The target is a bacterial inosine-5'-monophosphate dehydrogenase, possibly a single domain of it: MLRSVSLRDYMLRHPATVRSDATIDEAMQVIVDNRISGLCVVDEAGQLVGILSELDCLRAILGAAYTESDPGRVADVMAKDNLVVAHPDEDIVDVAQDMLIKNKRRRPVVENGKLIGQITCRQLLEAVSRFQRKP

The starting binder is a nanobody (VHH) of 121 residues: QVQLVESGGGLVQPGGSLRLSCAASGFTFSRYAMYWVRQPPGKGLEWVSGISSMGALTIYADSVEGRFTIIRDNDKKMVYLQMTSLKTEDTAVYYCAKGKGSGEGDKKLYEGQGTQVTVSS

The two are predicted to dock like this:
């Protein structure tokens, strides 16, 4: 039986998340504690509303230190426009192509607006490796 | 209606070369990854190679890596498999397969009718 090429069968189902109304300090703690490079930002219904990187957090903290102010909330700092997402039914080879072209290391997986997973370059490499081997 | 028509198979001696072709119609070819799969005698289908919709990424089964090259031409709606250094183990019916598009759910890959490759001395 041929292996699936559907992104759904390879994605991480429990990506690290933060709420848009969380503080930057709280988001930073999640990033540091989980040793990850960023977070998906969700609303109360689990809808994807943004992406927050460790660099976004660092920029906010250094900016606040310079101006002697509060770094603020995730919603104030997060990327929220033109988010690049994947659908769970997409082909793993085409998702890999698009991530290479756009030079992105991670991509939220969204179905009907709701965050259901995440795919990274590492997981795509593992999926391609499994595709190349006989089951 | 999706249609994939494979050609270019034949009988070849070990070490020889063949180029398979797949003519695609009935769908927006440039939106789909394309694959070659094969069925050796008495065995099930196995993946051979894949190419992304824009051709930027190619993948190969370990058994054909370095010997086979997948190529696509989106203007002509063609997929090719250039096979070199053929081995008797490469004997199979070769099928072209269309990848999945966004919003197609868990639909199975569509396969063409196939072309026979026989590697025998």
């Amino acid at each position: 039986m041929l292996r699936s090429v559907s992104l759904r069968d390879y994605m991480l189902r429990h990506p690290a998340t933060v709420r848009s109304d969380a503080t930057i300090d709280e988001a930073m703690q999640v990033i540091v504690d989980n040793r990850i490079s960023g977070l998906c930002v969700v609303d109360e219904a689990g809808q994807l509303v943004g992406i927050l990187s460790e660099l976004d957090c660092l920029r906010a903290i250094l900016g606040a230190a310079y101006t002697e102010s509060d770094p603020g909330r995730v919603a104030d700092v997060m990327a929220k426009d033109n988010l690049v997402v994947a659908h769970p039914d997409e082909d793993i080879v085409d998702v890999a192509q698009d991530m290479l072209i756009k030079n992105k290391r991670r991509r939220p997986v969204v179905e009907n607006g709701k965050l259901i997973g995440q795919i990274t370059c590492r997981q795509l490499l593992e999926a391609v490796s499994r595709f190349q081997r006989k089951p | 209606q999706v249609q994939l028509v494979e050609s270019g198979g034949g009988l070849v001696q070990p070490g020889g070369s063949l180029r398979l072709s797949c003519a695609a119609s009935g769908f927006t070819f440039s939106r789909y990854a394309m694959y070659w799969v094969r069925q050796p005698p008495g065995k099930g289908l196995e993946w051979v190679s894949g190419i992304s919709s824009m051709g930027a990424l190619t993948i190969y089964a370990d058994s054909v890596e370095g010997r086979f090259t997948i190529i696509r031409d989106n203007d002509k709606k063609m997929v090719y498999l250039q096979m070199t250094s053929l081995k008797t183990e490469d004997t199979a019916v070769y099928y072209c397969a269309k990848g999945k598009g966004s919003g197609e759910g868990d639909k199975k890959l569509y396969e063409g009718q196939g072309t026979q490759v026989t590697v025998s001395s």

The site combines a hydrophobic helical surface (target V93, A96, I101, V128 and F131) with polar groups (target D91, D94 and Q97) and an N-terminal loop. Binder Y35 hydrogen-bonds to target D91, binder S52 and S53 engage the helix bearing target D94 and Q97, and binder W47 lies against the N-terminal loop and target F131. Numbering is sequential along each chain and follows no antibody scheme.

All structures and outcomes here are computed predictions, with nothing measured in a laboratory. Each variant is made from the running best, initially the starting binder, and compared with it.

The variant A56I+E104R is predicted to outperform the running best. Binder A56 touches target Q97 and forms a backbone hydrogen bond to it; isoleucine loses that bond but reaches target I101 as well. Target V93 also trades its contact with binder Y35 for one with binder I59. Binder position 104 only grazes target D89 either way, so wider hydrophobic packing is the likelier explanation, though neither edit is isolated. Both are carried forward.

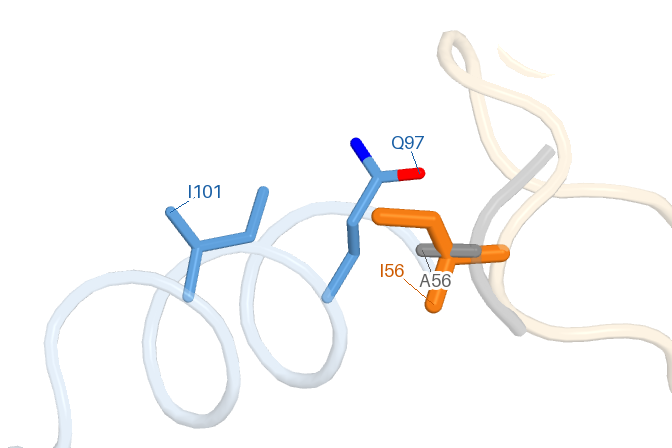
A56I beside target Q97 and I101, with the old side chain gray, the new one orange and target residues blue. Throughout, dashed lines are the polar contacts of just the one model drawn; the description keeps to bonds found in a majority of the models.

With T58V+G101N installed, the nanobody is expected to be an inferior binder. Binder position 58 has no stable contact before or after. Binder G101 makes a backbone hydrogen bond to target D91 that asparagine loses, perhaps because the loop needs glycine's flexibility to present it. The edits are dropped.

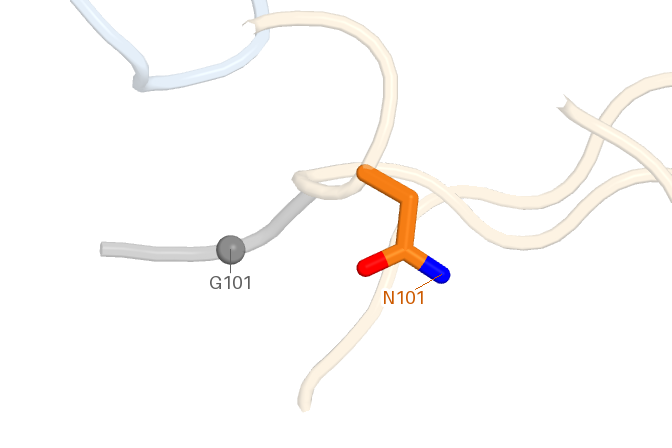
G101N with the old binder overlaid on the new pose and no target residue near enough to draw.

The modelled effect of I51L+G99Q is a much weaker interaction. Binder I51 and G99 only brush target V93 and D91, respectively, yet the variant cannot be placed reliably on the target. Such light contacts do not explain the loss, although glutamine may need room that glycine does not. Neither edit is kept.

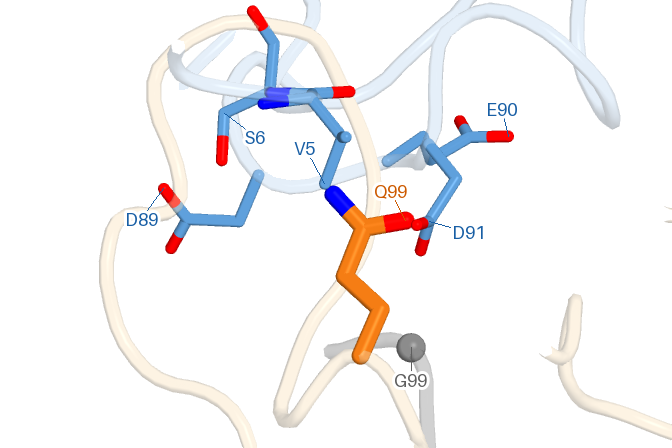
G99Q overlaid on the earlier pose, near target V5, S6 and D89 to D91.

Relative to the running best, S53R+S102I sharply lowers predicted affinity. Binder S53 hydrogen-bonds to target D94 and Q97, whereas binder S102 merely skims target E90. Arginine could in principle pair with aspartate, but its length may be incompatible with serine's close-range bonds. No dependable binding mode emerges, and the pair is discarded.

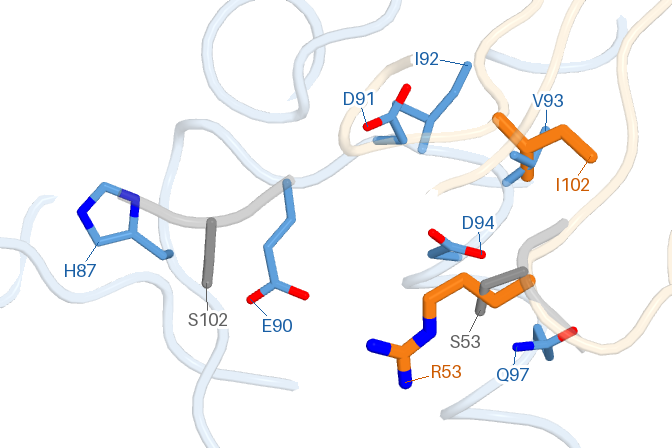
S53R+S102I overlaid on the earlier pose, near target E90, D94 and Q97.

The variant A33R+K100H is predicted to fall far short of the running best. Binder A33 rests against target D91 and makes a backbone hydrogen bond to target D94, while binder K100 bonds to target S6 and D91. The new contacts are uncertain, but arginine may crowd this acidic patch despite its complementary charge. The running best stands.

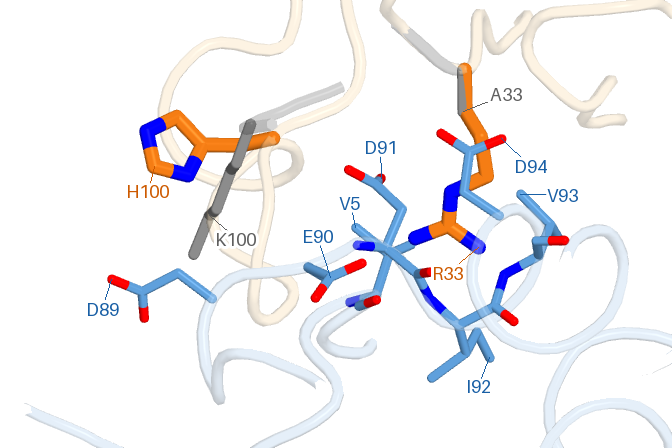
A33R+K100H overlaid on the earlier pose, near target V5, D91 and D94.

With M54H+I59V in place, the computed result is a far poorer binder, with no clear orientation on the target. Binder M54 lies along target Q97 and I101, and binder I59 against target V93, V128 and F131. Histidine is more polar than methionine and valine shorter than isoleucine, so either could erode nonpolar packing. Both edits are dropped.

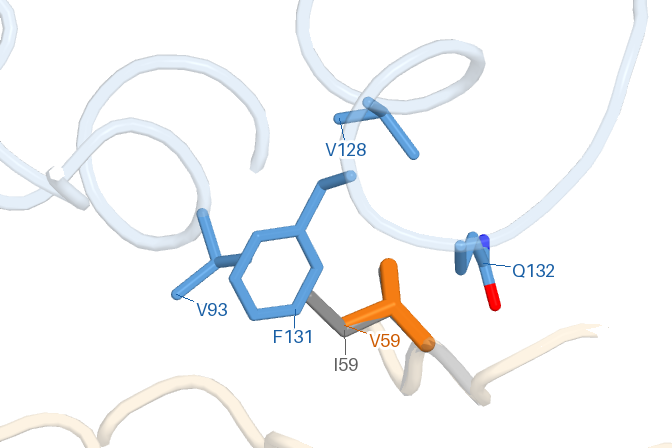
I59V overlaid on the earlier pose, near target V93, V128, F131 and Q132.

The predicted effect of S52H+I59T is to weaken the interaction greatly. Binder S52 sits against target V93 and hydrogen-bonds to target Q97, where a ring may not fit. Threonine at binder position 59 would bring a hydroxyl to a hydrophobic patch. Either could explain why no convincing complex forms, and neither is retained.

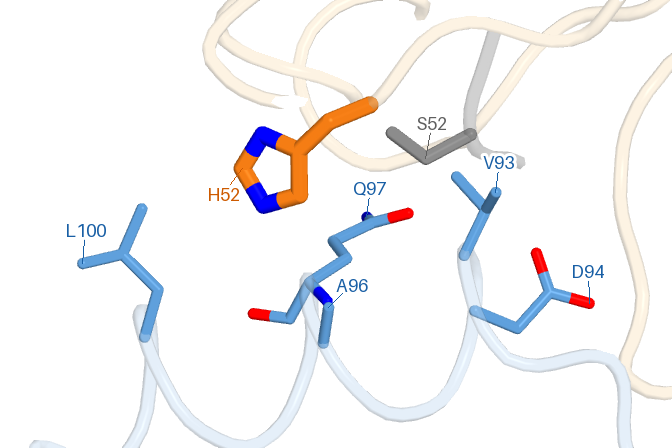
S52H beside target V93, D94, A96, Q97 and L100.

Against the same baseline, Y35N+L57V steeply reduces computed affinity. Binder Y35 supplies packing against target V5 and a hydrogen bond to target D91, and binder L57 touches target A96. Both replacements are shorter and may fail to reach these partners, although the variant's placement is too uncertain to tell. The pair is set aside.

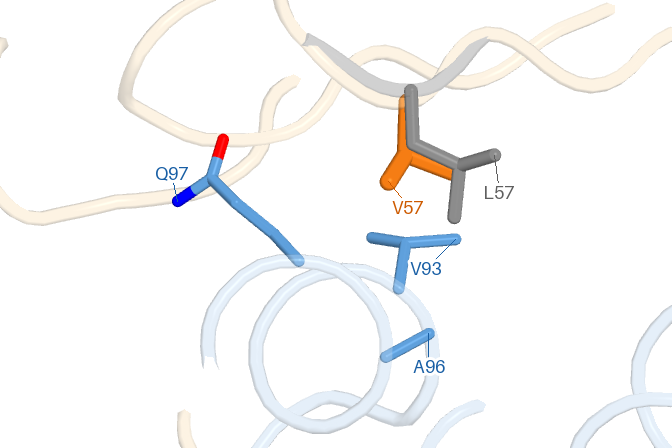
L57V overlaid on the earlier pose, near target V93, A96 and Q97.

The variant A33H+I59Y is expected to underperform the running best by a wide margin. It puts rings where binder A33 meets target D91 and where binder I59 meets target V93, V128 and F131. Crowding at either spot is plausible, but there is no reliable structure to confirm it. Nothing is carried forward.

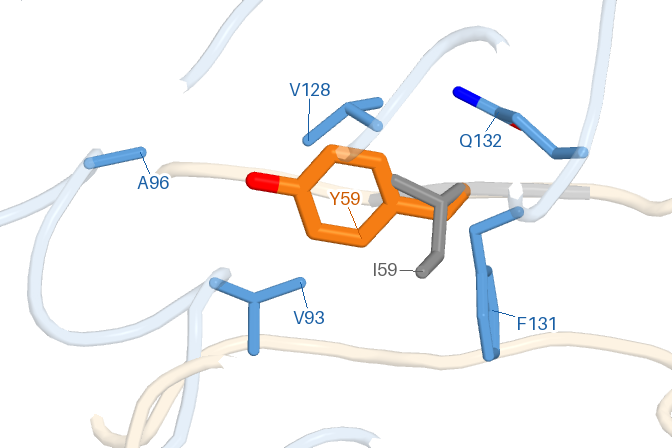
I59Y overlaid on the earlier pose, near target V93, V128 and F131.

With L57F+G103S installed, the nanobody is predicted to be a superior binder. Binder L57 contacts only target A96, whereas phenylalanine spans target V93, A96, Q97 and V128. Binder position 103 shifts its faint contacts from target H87 and D89 to target S4 and V5. Elsewhere, binder A33 loses its backbone bond to target D94, and binder V37 its contact with target L2. Broader coverage of the hydrophobic surface plausibly outweighs these losses, although the serine may also contribute. This variant becomes the running best.

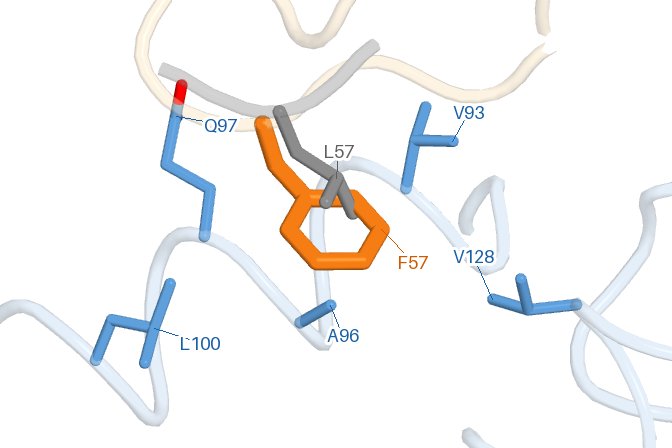
L57F beside target V93, A96, Q97, L100 and V128.

The computed effect of Y35W+L109F is a weaker interaction. Tryptophan at binder position 35 retains tyrosine's partners, including the hydrogen bond to target D91, and adds target V93. Binder L109 scarcely reaches target L2, while phenylalanine settles against target L2 and V5, and binder V37 regains target L2. These added contacts leave the decline unexplained, and the edits are dropped.

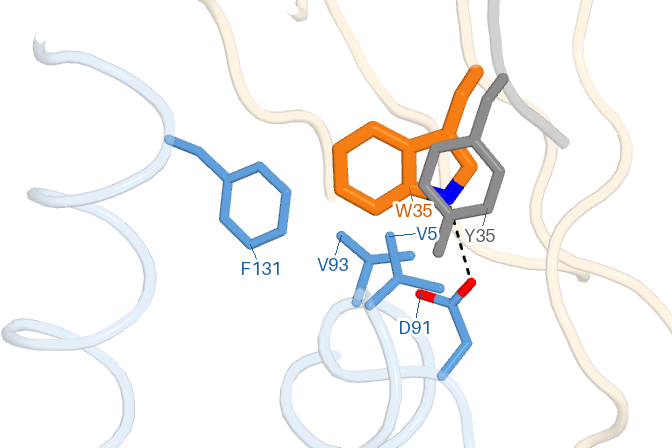
Y35W beside target V5, D91, V93 and F131.

Relative to the running best, M54F+R104Y greatly lowers predicted affinity. Binder position 54 keeps its backbone bond to target Q97 and its packing against target Q97 and I101. Binder position 104 exchanges a glancing contact with target D89 for one with target S6. The contacts do not account for so large a loss, and neither edit is kept.

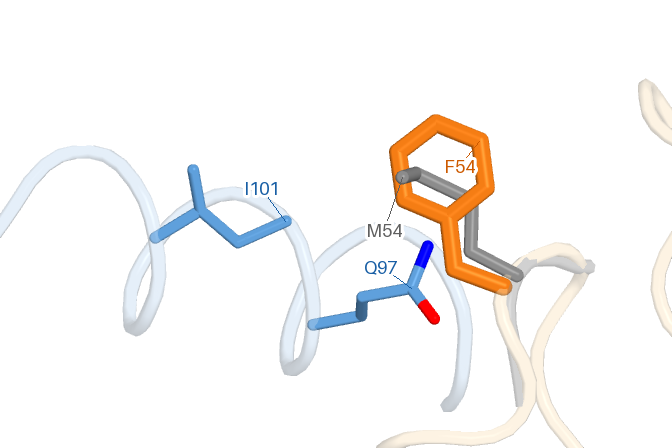
M54F beside target Q97 and I101.

The variant R31K+S52L is predicted to trail far behind the running best. The first edit conserves charge at a position that hardly meets target D94. Binder S52, however, nestles among target V93, D94 and Q97, and leucine adds bulk while removing the hydrogen-bonding hydroxyl. That is the likelier reason no credible complex emerges, and the pair is discarded.

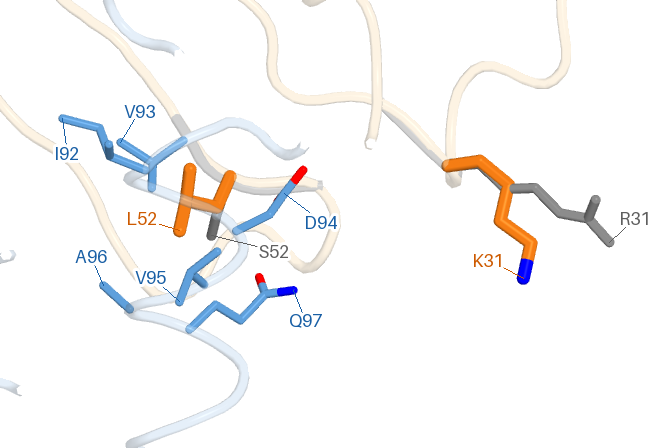
R31K+S52L overlaid on the earlier pose, near target I92 to Q97.

With I51P+S52V in place, the nanobody is expected to be a much weaker binder, and its position on the target is unresolved. Binder I51 only brushes target V93, but proline could distort the strand leading into the binding loop. Valine, though fairly small, cannot reproduce serine's side-chain bond to target Q97. The running best is unchanged.

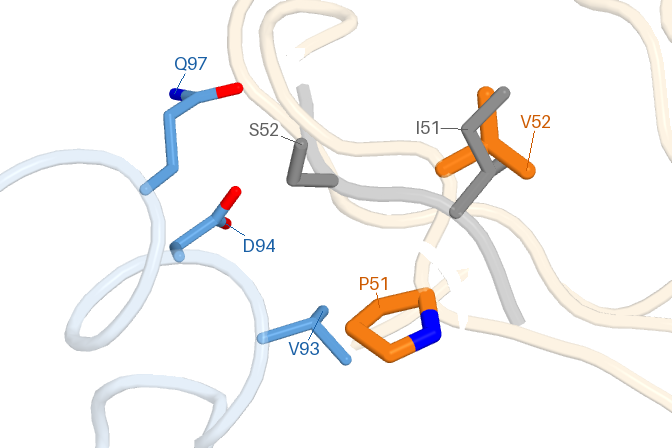
I51P+S52V overlaid on the earlier pose, near target V93, D94 and Q97.

The modelled effect of S53Q+I59V is a severe weakening, with no well-defined complex. Glutamine can form hydrogen bonds, but may overshoot target D94 and Q97, the partners of binder S53. Valine would also shorten the reach of binder position 59 toward target V93, V128 and F131. The two effects cannot be separated, and both edits are dropped.

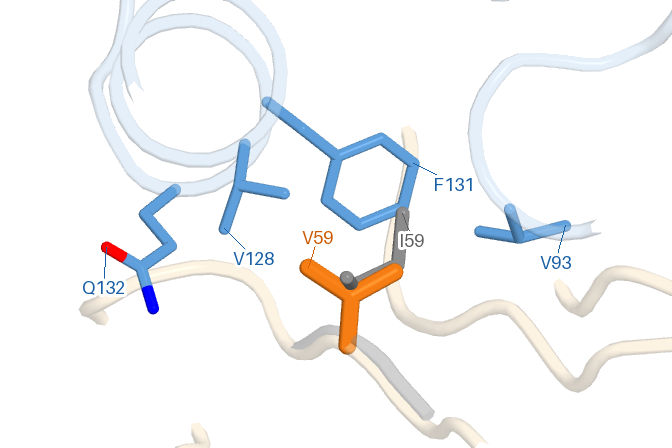
I59V overlaid on the earlier pose, near target V93, V128, F131 and Q132.

Against the same baseline, A33K+G99E sharply reduces computed affinity and leaves the binding mode uncertain. Binder A33 contacts target D91, which binder G99 just reaches. Both replacements add bulk there, and glutamate could also be repelled by the target's acidic loop. Neither is retained.

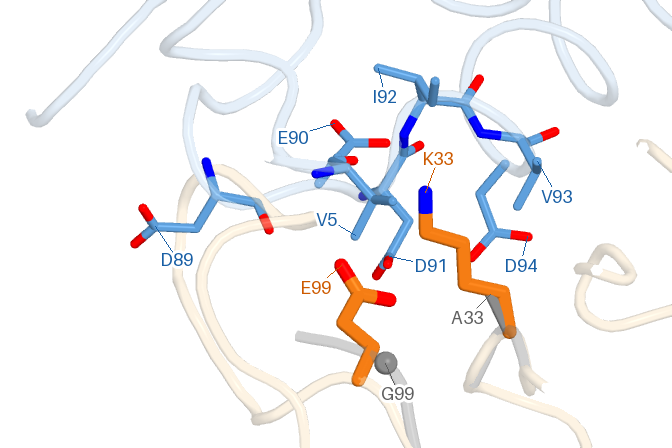
A33K+G99E overlaid on the earlier pose, near target V5 and D89 to D94.

The variant I51M+S52N is predicted to perform far below the running best and yields no trustworthy placement. Binder I51 has only marginal contact with target V93, though methionine might alter the nanobody's own packing. Asparagine preserves the polarity of binder S52, but may be too large for its niche beside target V93, D94 and Q97. The pair is set aside.

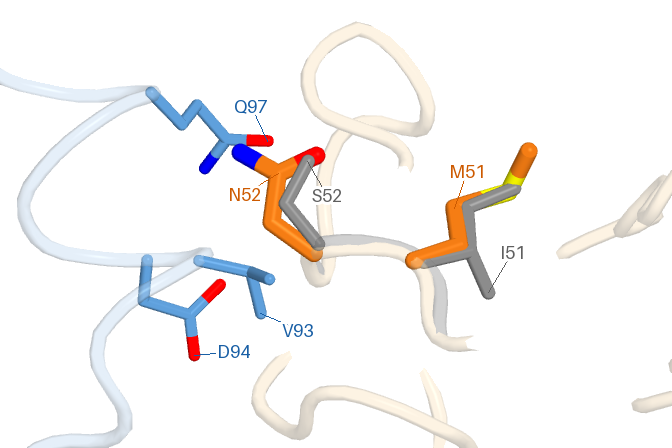
I51M+S52N overlaid on the earlier pose, near target V93, D94 and Q97.

The best design overall carries A56I+L57F+G103S+E104R. It is predicted to bind far better than the start, and its interface is modelled with moderate confidence.

Its sequence is: QVQLVESGGGLVQPGGSLRLSCAASGFTFSRYAMYWVRQPPGKGLEWVSGISSMGIFTIYADSVEGRFTIIRDNDKKMVYLQMTSLKTEDTAVYYCAKGKGSSRGDKKLYEGQGTQVTVSS

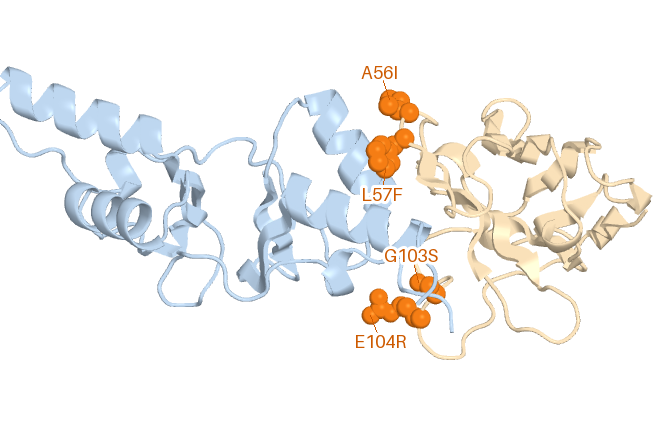
The final complex, with the target pale blue, the binder pale orange and side chains that differ from the start as orange spheres.

The predictions favor a binder that covers the target's helical surface with well-fitted hydrophobic side chains. Binder M54 and I56 lie against target Q97 and I101, binder F57 spans target V93, A96 and V128, and binder I59 extends the patch to target F131. Alongside them, binder Y35 and W47 provide aromatic packing against target V5 and F131.

At the polar part of the site, the predictions favor small residues: serines at binder positions 52 and 53 for the hydrogen bonds around target D94 and Q97, and binder A33, G99 and G101 around target D91, to which binder Y35 and K100 bond. Because every variant pairs two edits, these preferences remain inferences. They argue against enlarging binder positions 33, 52, 53 and 99, even with polar or oppositely charged groups, against shortening binder I59 or giving it a hydroxyl, and against assuming that a larger ring helps simply because it touches more of the target.